# Editing an antibody Fv against a Streptomyces carrier domain-containing protein

The target, a carrier domain-containing protein from Streptomyces (possibly one domain of it): MKVSTQDQVAEVWRELLELDAVAVDQDFFELGGHSMLAVQVLYRLTEVTGVELALEDFFELGTIEEVAAELDRQRADRPAAELVFEGEL

The starting Fv, with heavy chain (HC) and light chain (LC) each numbered sequentially: VH: EVQLQESGPSLVKPSQTLSLTCSVTGDSVTSSSWSWIRKFPGNKLEYMGYIGRGGRTVYHPSLKSRISITRDTSKNQHYLQLSSVTTEDTATYYCANLVKGYWGEGTLVTVSA VL: DIVLTQSPATLSVTPGDSVSLSCRASQSLYFDLHWYQQKSHESPRLLIKYASILMSGIPSRFSGSGSGTDFTLSINSVETEDFGMYFCQQSYTRPLTFGGGTKLEIK

Predicted structure:
Amino acid sequence: MKVSTQDQVAEVWRELLELDAVAVDQDFFELGGHSMLAVQVLYRLTEVTGVELALEDFFELGTIEEVAAELDRQRADRPAAELVFEGEL
Amino acid sequence: EVQLQESGPSLVKPSQTLSLTCSVTGDSVTSSSWSWIRKFPGNKLEYMGYIGRGGRTVYHPSLKSRISITRDTSKNQHYLQLSSVTTEDTATYYCANLVKGYWGEGTLVTVSA
Amino acid sequence: DIVLTQSPATLSVTPGDSVSLSCRASQSLYFDLHWYQQKSHESPRLLIKYASILMSGIPSRFSGSGSGTDFTLSINSVETEDFGMYFCQQSYTRPLTFGGGTKLEIK
Repeated sequence: MKVSTQDQVAEVWRELLELDAVAVDQDFFELGGHSMLAVQVLYRLTEVTGVELALEDFFELGTIEEVAAELDRQRADRPAAELVFEGEL
Repeated sequence: EVQLQESGPSLVKPSQTLSLTCSVTGDSVTSSSWSWIRKFPGNKLEYMGYIGRGGRTVYHPSLKSRISITRDTSKNQHYLQLSSVTTEDTATYYCANLVKGYWGEGTLVTVSA
Repeated sequence: DIVLTQSPATLSVTPGDSVSLSCRASQSLYFDLHWYQQKSHESPRLLIKYASILMSGIPSRFSGSGSGTDFTLSINSVETEDFGMYFCQQSYTRPLTFGGGTKLEIK
């Protein structure tokens, strides 16, 4: 079964914030997050999704749903040359 | 060059809503987050909240029941509304982009009967 | 909320003196502490980001140090243009908070 980007981000939140359940629209910092945890979240999200977000972007996005939407947007914006290279091999 | 300019009334009566406008030139209100900060008499600064690139707002918990930050992308402006004001809300109000380090000149708002 | 306590409240010096301004946090910020200057009738100006990173255009006589709960802004050889208010600010977690400020004034 393929997991959505939102489900991937939610799992990272639950793991690093040590929470059993999180609302996708609840702010990372309201859930007990802080800047050092945010760095760890970004590292994990890059591992899971292959997309690297800047720390300042993470702070402005702030929630699972906003981060997931931005990750999806950046995946969709990959250069056409990069996509062709992958498809031809 | 990015410039921020606050505007609005300098005198507001208790129990009314304080409404301020921040006009942004040289950058887009949708390209970054935009904050409101106030400075009380005695030089105490309070971060009030922001509106982010996607329109999400984050507010200081003590203000959450009274504050609203909105924007108008066609005018390149963002707005502060603070309801049910008292004399304790007398302060100089600044709009700012804390990430890029831009601050407006500030506008003094006095809450007085 | 994270409380930032600045000391002293007022520091009176002669131009040419070197000074240190203290900011202490109620919990560890790691390095997520910033310094602002606000001169009379001006907007705050960001001097130092993340405890020690000097912003572009800020004179090299300004420097920052510290981590965790104890932070210092240093001014080597104060100039007359340096008099004013200095605030620390944390962005480690929300809500963002400021210190009460230190007034740097001429003796």

All structures are computed, and every gain, loss or tie in binding is a prediction rather than a measurement.

## LC CDR3 and CDR2

The first mutant changes LC arginine 94 to tryptophan and ranks about level with the starting design, which remains the baseline. In CDR3, Arg94 forms a salt bridge with target Asp27, rests against Phe29 and hydrogen-bonds to the Phe59 backbone. Tryptophan keeps only the Phe29 contact. Its broad ring may offset the lost polar bonds, as may shifts elsewhere, including a new bond from the HC Gly54 backbone to target Glu66.

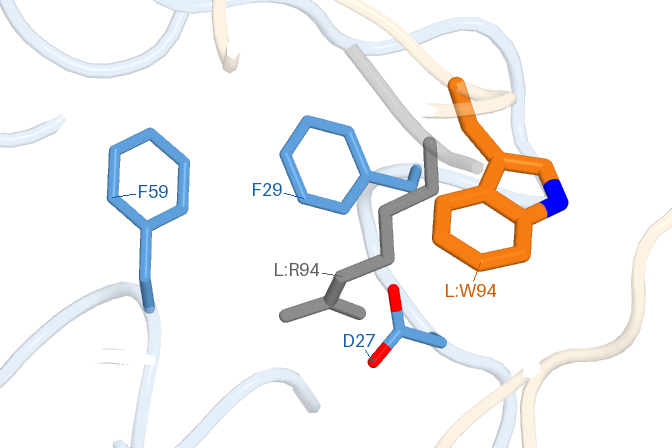
LC arginine 94 to tryptophan beside target Asp27, Phe29 and Phe59, with the old side chain gray, the new one orange and target residues blue. In every panel, a dashed line is a polar contact in that particular model; a bond that most other predictions lack is treated as absent in the text.

Changing LC arginine 94 to phenylalanine is expected to hurt. The mutant cannot be placed reliably on the target. Phenylalanine has no way to replace arginine's side-chain bonds and offers less surface than tryptophan, which may explain why the two aromatics fare differently.

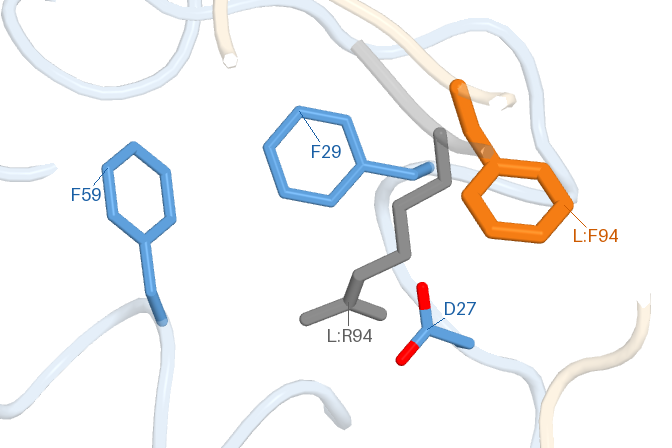
LC arginine 94 to phenylalanine, with target Asp27, Phe29 and Phe59.

A double mutant, LC tyrosine 50 to phenylalanine with LC threonine 93 to tyrosine, is inferior by the score. In the baseline, LC Tyr50 in CDR2 only grazes target Glu56, while Thr93 hydrogen-bonds to the backbone of target Gly33. The mutant's binding geometry is uncertain, and the effects of losing one hydroxyl and adding a bulky ring cannot be separated.

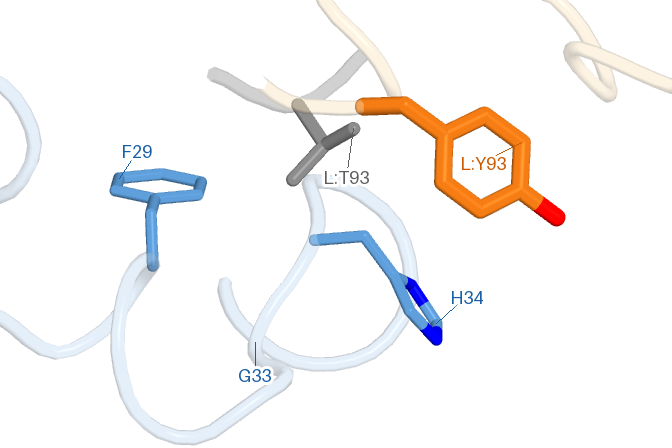
LC threonine 93 to tyrosine, with target Phe29, Gly33 and His34.

LC arginine 94 to glycine ranks lower than the baseline. Again no dependable model of the complex emerges. Glycine removes the side chain that reaches target Asp27, Phe29 and Phe59, and may also loosen the loop.

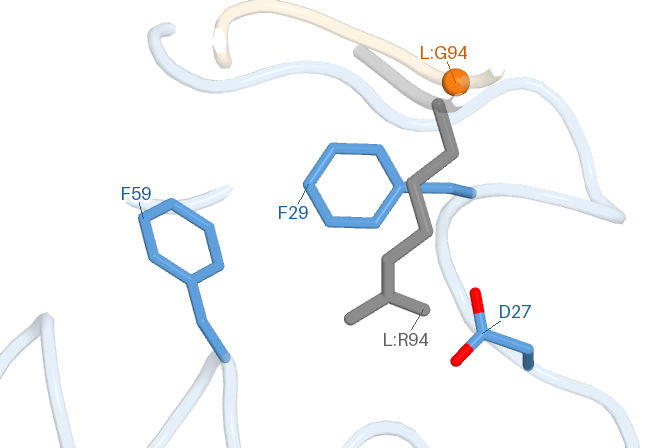
LC arginine 94 to glycine, with target Asp27, Phe29 and Phe59.

## Around target Glu56

HC valine 99 to asparagine is predicted to boost binding, and this mutant becomes the baseline. Both side chains sit in CDR3 against target Glu56, so the contacts do not explain the gain. A polar amide plausibly suits this acidic neighborhood better than valine's methyl groups.

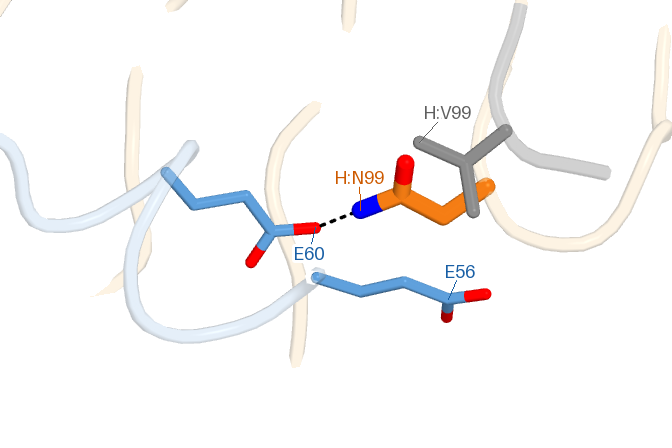
HC valine 99 to asparagine, with target Glu56 and Glu60.

With LC lysine 49 to leucine, the mutant ranks lower. Although it belongs to the framework, Lys49 forms a salt bridge with target Glu56. Leucine makes no lasting contact with the target, and LC Arg94 also stops packing against target Asp27. The lost charge pair is the likely cause, so Lys49 stays.

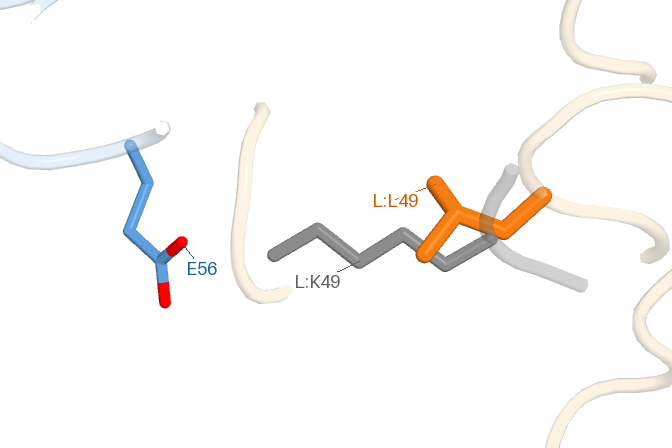
LC lysine 49 to leucine, with target Glu56.

## HC CDR2 and the LC loops

HC glycine 52 to serine, combined with LC arginine 94 to lysine, is superior by the score, and both edits are carried forward. Gly52 in CDR2 has no stable partner, whereas serine hydrogen-bonds to target Glu66. Lysine preserves arginine's contacts: packing against target Asp27, Phe29 and Phe59, the Asp27 salt bridge and the bond to the Phe59 backbone.

Elsewhere, HC Arg56 gains a salt bridge to target Glu66, HC Asn99 bonds to the target's Glu56 backbone and LC Phe31 meets target Met36. HC Arg53 loses its bridge to target Glu60, and LC Tyr92 its contact with Met36. The added bonds to Glu66 are an appealing explanation, but neither edit is tested alone.

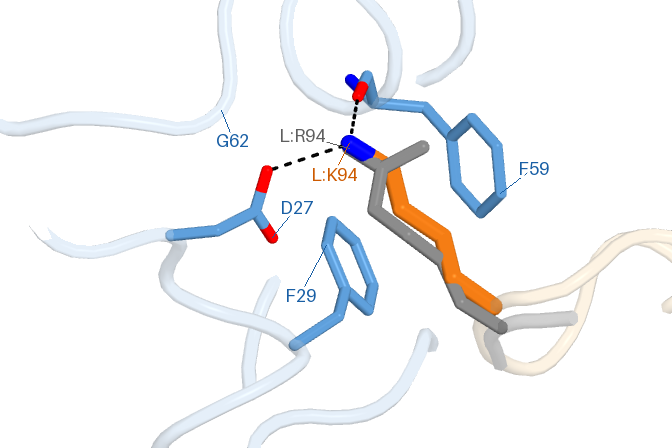
LC arginine 94 to lysine, with target Asp27, Phe29, Phe59 and Gly62.

LC aspartate 32 to isoleucine is expected to help and joins the baseline. Asp32 in CDR1 both touches and hydrogen-bonds to target Ser35, and isoleucine keeps only the packing. LC Tyr92 shifts its packing from Ser35 to target Met36, HC Arg53 meets target Arg73, and LC Thr93 loses its bond to target Gly33. Removing a negative charge that faces an acidic target may be worth more than the hydrogen bonds given up.

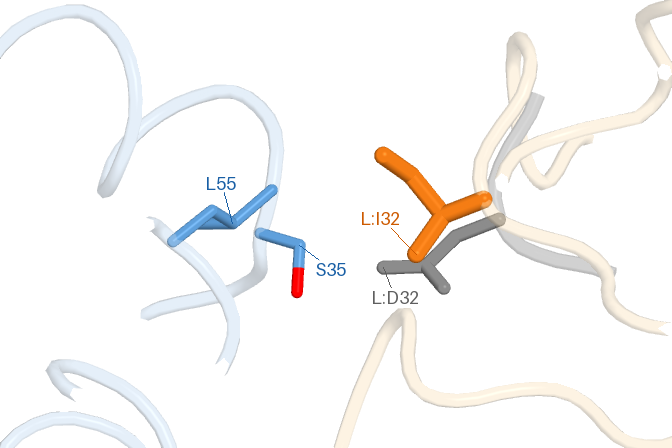
LC aspartate 32 to isoleucine, with target Ser35 and Leu55.

HC arginine 56 to leucine is predicted to diminish binding sharply. From CDR2, arginine forms salt bridges with target Asp27 and Glu66, hydrogen-bonds to the Leu61 backbone and lies against Thr63 and Glu66. Leucine retains only the packing on Glu66, and a new contact between HC Arg53 and target Glu70 does not make up the difference. This site appears to need a long, positive side chain that can serve several partners.

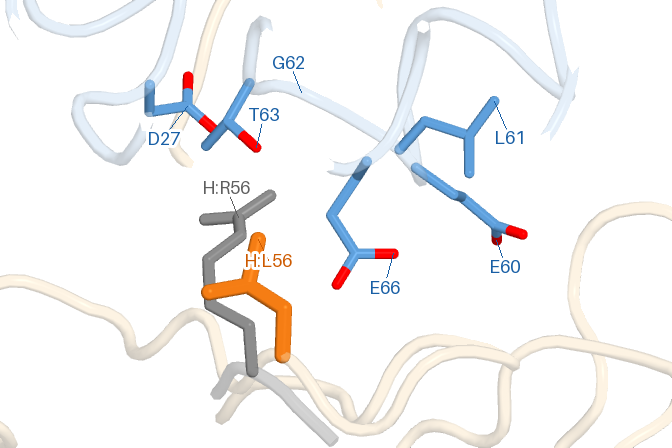
HC arginine 56 to leucine, with target Asp27, Leu61, Thr63 and Glu66.

LC isoleucine 32 to threonine is predicted to leave binding about the same, so isoleucine stays. Both pack against target Ser35, and LC Phe31 picks up a contact with target Leu55. Since a small polar residue does as well as a hydrophobic one, the earlier gain here probably comes from shedding aspartate's charge.

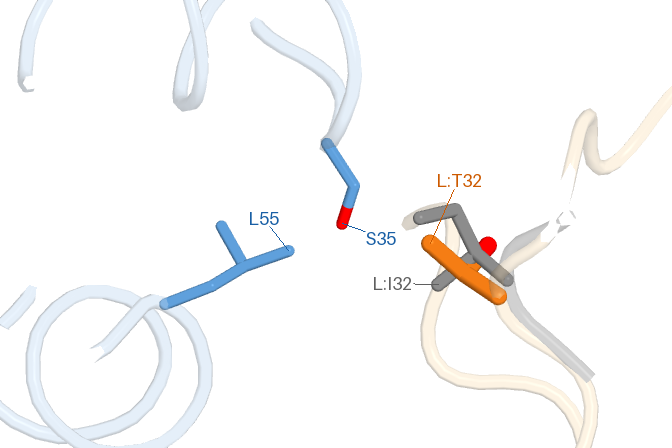
LC isoleucine 32 to threonine, with target Ser35 and Leu55.

The mutant with LC threonine 93 to leucine ranks higher and takes over as the baseline. By now Thr93 merely brushes target Phe29 and Phe59, while leucine packs against target His34. Its longer nonpolar side chain seems to reach a surface that threonine leaves unused.

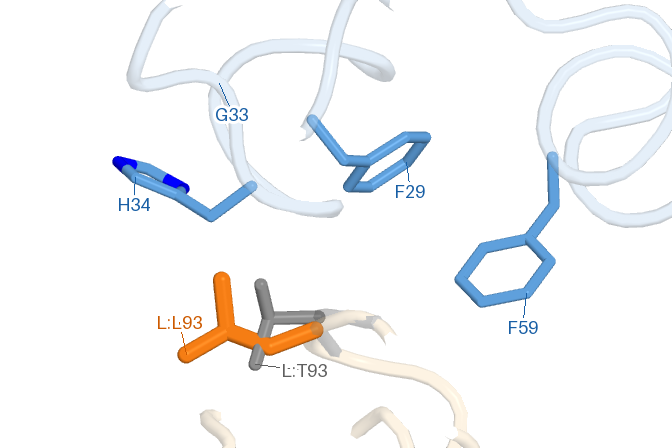
LC threonine 93 to leucine, with target Phe29, Gly33, His34 and Phe59.

## Facing target Glu60, His34 and Met36

HC tyrosine 50 to phenylalanine is inferior by the score. This CDR2 tyrosine hydrogen-bonds to the backbone of target Phe59 and Glu60 and also packs against Glu60. Phenylalanine keeps the packing but loses the bonds, which points to the hydroxyl as the valuable part.

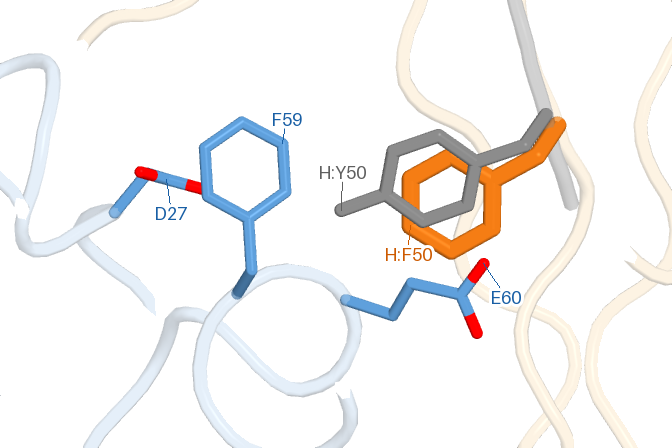
HC tyrosine 50 to phenylalanine, with target Asp27, Phe59 and Glu60.

LC tyrosine 30 to leucine is expected to hurt badly. Both residues pack against target Met36 from CDR1, and the one contact lost is elsewhere, between LC Tyr50 and the backbone of target Glu56. Aromatic rings often pair well with methionine, so leucine may be a poorer fit, but the contacts do not fully account for so large a drop.

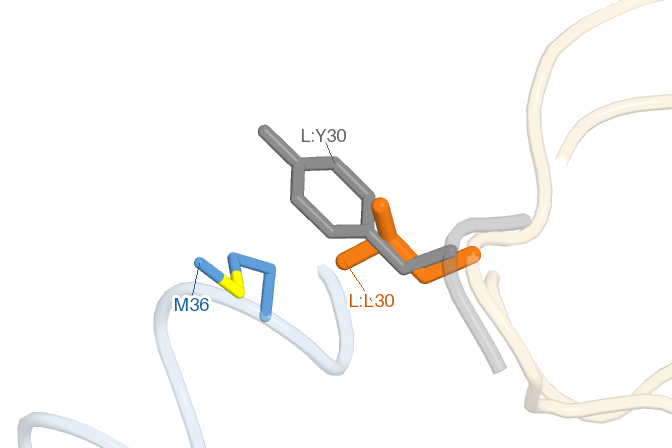
LC tyrosine 30 to leucine, with target Met36.

Changing HC leucine 98 to arginine yields a mutant that ranks far lower. Leu98 in CDR3 makes only glancing contact with target Glu60, and with arginine there is no trustworthy pose to inspect. Despite the nearby acids, a long charged side chain may crowd the site or disturb the loop.

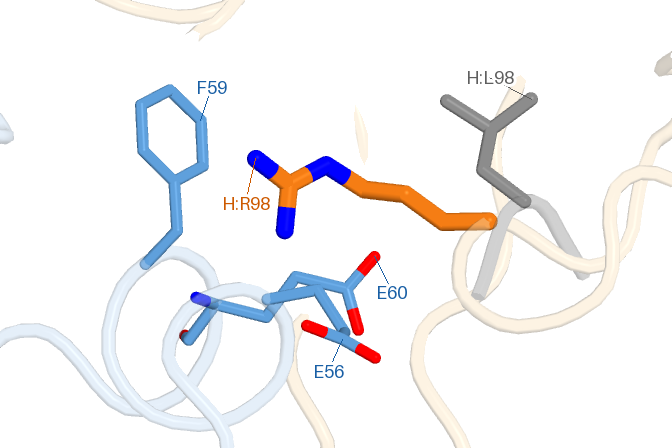
HC leucine 98 to arginine, laid onto the baseline's pose, with target Glu56, Phe59 and Glu60.

LC tyrosine 92 to phenylalanine scores about even, and tyrosine is retained. The hydrogen bond to target His34 disappears, but the ring still packs against His34 and Met36 and now touches Ser35 too. The CDR3 backbone keeps its bonds to target Ser35. Unlike at HC Tyr50, the hydroxyl here seems dispensable.

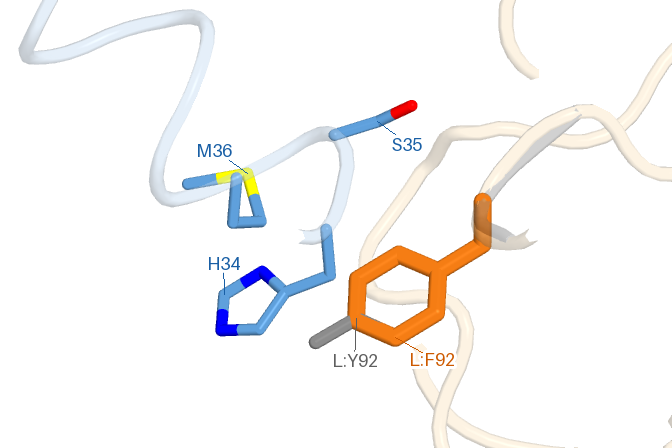
LC tyrosine 92 to phenylalanine, with target His34, Ser35 and Met36.

HC serine 33 to arginine is predicted to diminish binding by a wide margin. Ser33 in CDR1 packs against target Glu60. Arginine keeps that contact and adds salt bridges to target Asp57 and Glu60, so the contacts alone would suggest a gain. One possibility is that fitting and burying so large a charged group costs more than the bridges return.

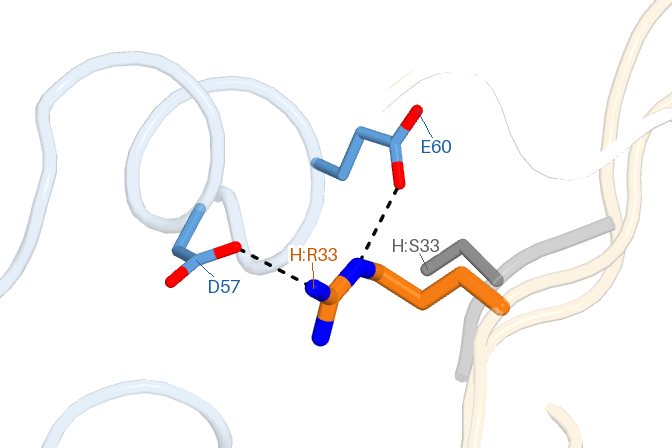
HC serine 33 to arginine, with target Asp57 and Glu60.

## The interface as a whole

The best design carries HC glycine 52 to serine, HC valine 99 to asparagine, LC aspartate 32 to isoleucine, LC threonine 93 to leucine and LC arginine 94 to lysine. It ranks far higher than the start, and its interface is modelled with confidence.

Its sequence: VH: EVQLQESGPSLVKPSQTLSLTCSVTGDSVTSSSWSWIRKFPGNKLEYMGYISRGGRTVYHPSLKSRISITRDTSKNQHYLQLSSVTTEDTATYYCANLNKGYWGEGTLVTVSA VL: DIVLTQSPATLSVTPGDSVSLSCRASQSLYFILHWYQQKSHESPRLLIKYASILMSGIPSRFSGSGSGTDFTLSINSVETEDFGMYFCQQSYLKPLTFGGGTKLEIK

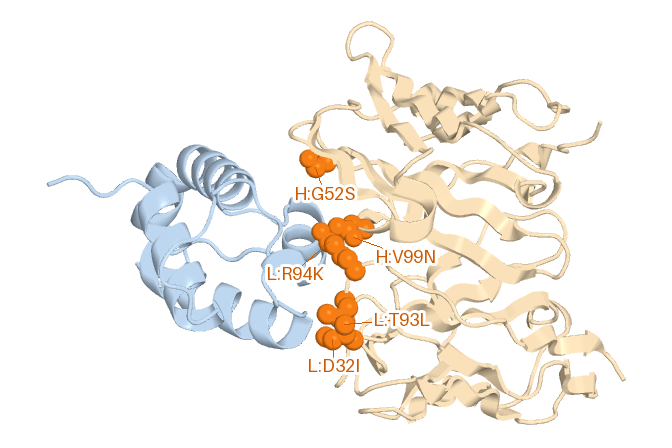
The whole final complex, with the target pale blue, the binder pale orange and the side chains that differ from the start as orange spheres.

Against the target's acidic residues, the predictions favor well-placed positive charges: HC Arg56 between Asp27 and Glu66, LC Lys49 at Glu56, and lysine or arginine at LC 94, reaching Asp27 across Phe29 and Phe59. Tryptophan is tolerated at LC 94, but phenylalanine and glycine are not.

They also favor neutral hydrogen-bond donors. HC Tyr50 bonds to the target backbone at Phe59 and Glu60, and in the final model HC Asn99 bonds to target Glu56, Asp57 and Glu60. HC Ser52 reaches target Glu66, though its own contribution is not isolated.

Around target His34, Ser35 and Met36, the preference is for uncharged packing: tyrosine at LC 30, isoleucine or threonine at LC 32, tyrosine or phenylalanine at LC 92, and leucine at LC 93.

The predictions argue against aspartate at LC 32, leucine in place of LC Tyr30, LC Lys49 or HC Arg56, and removal of the HC Tyr50 hydroxyl. They also warn against adding arginine simply because an acid is near: beside target Glu60, the original HC Ser33 and Leu98 are strongly preferred.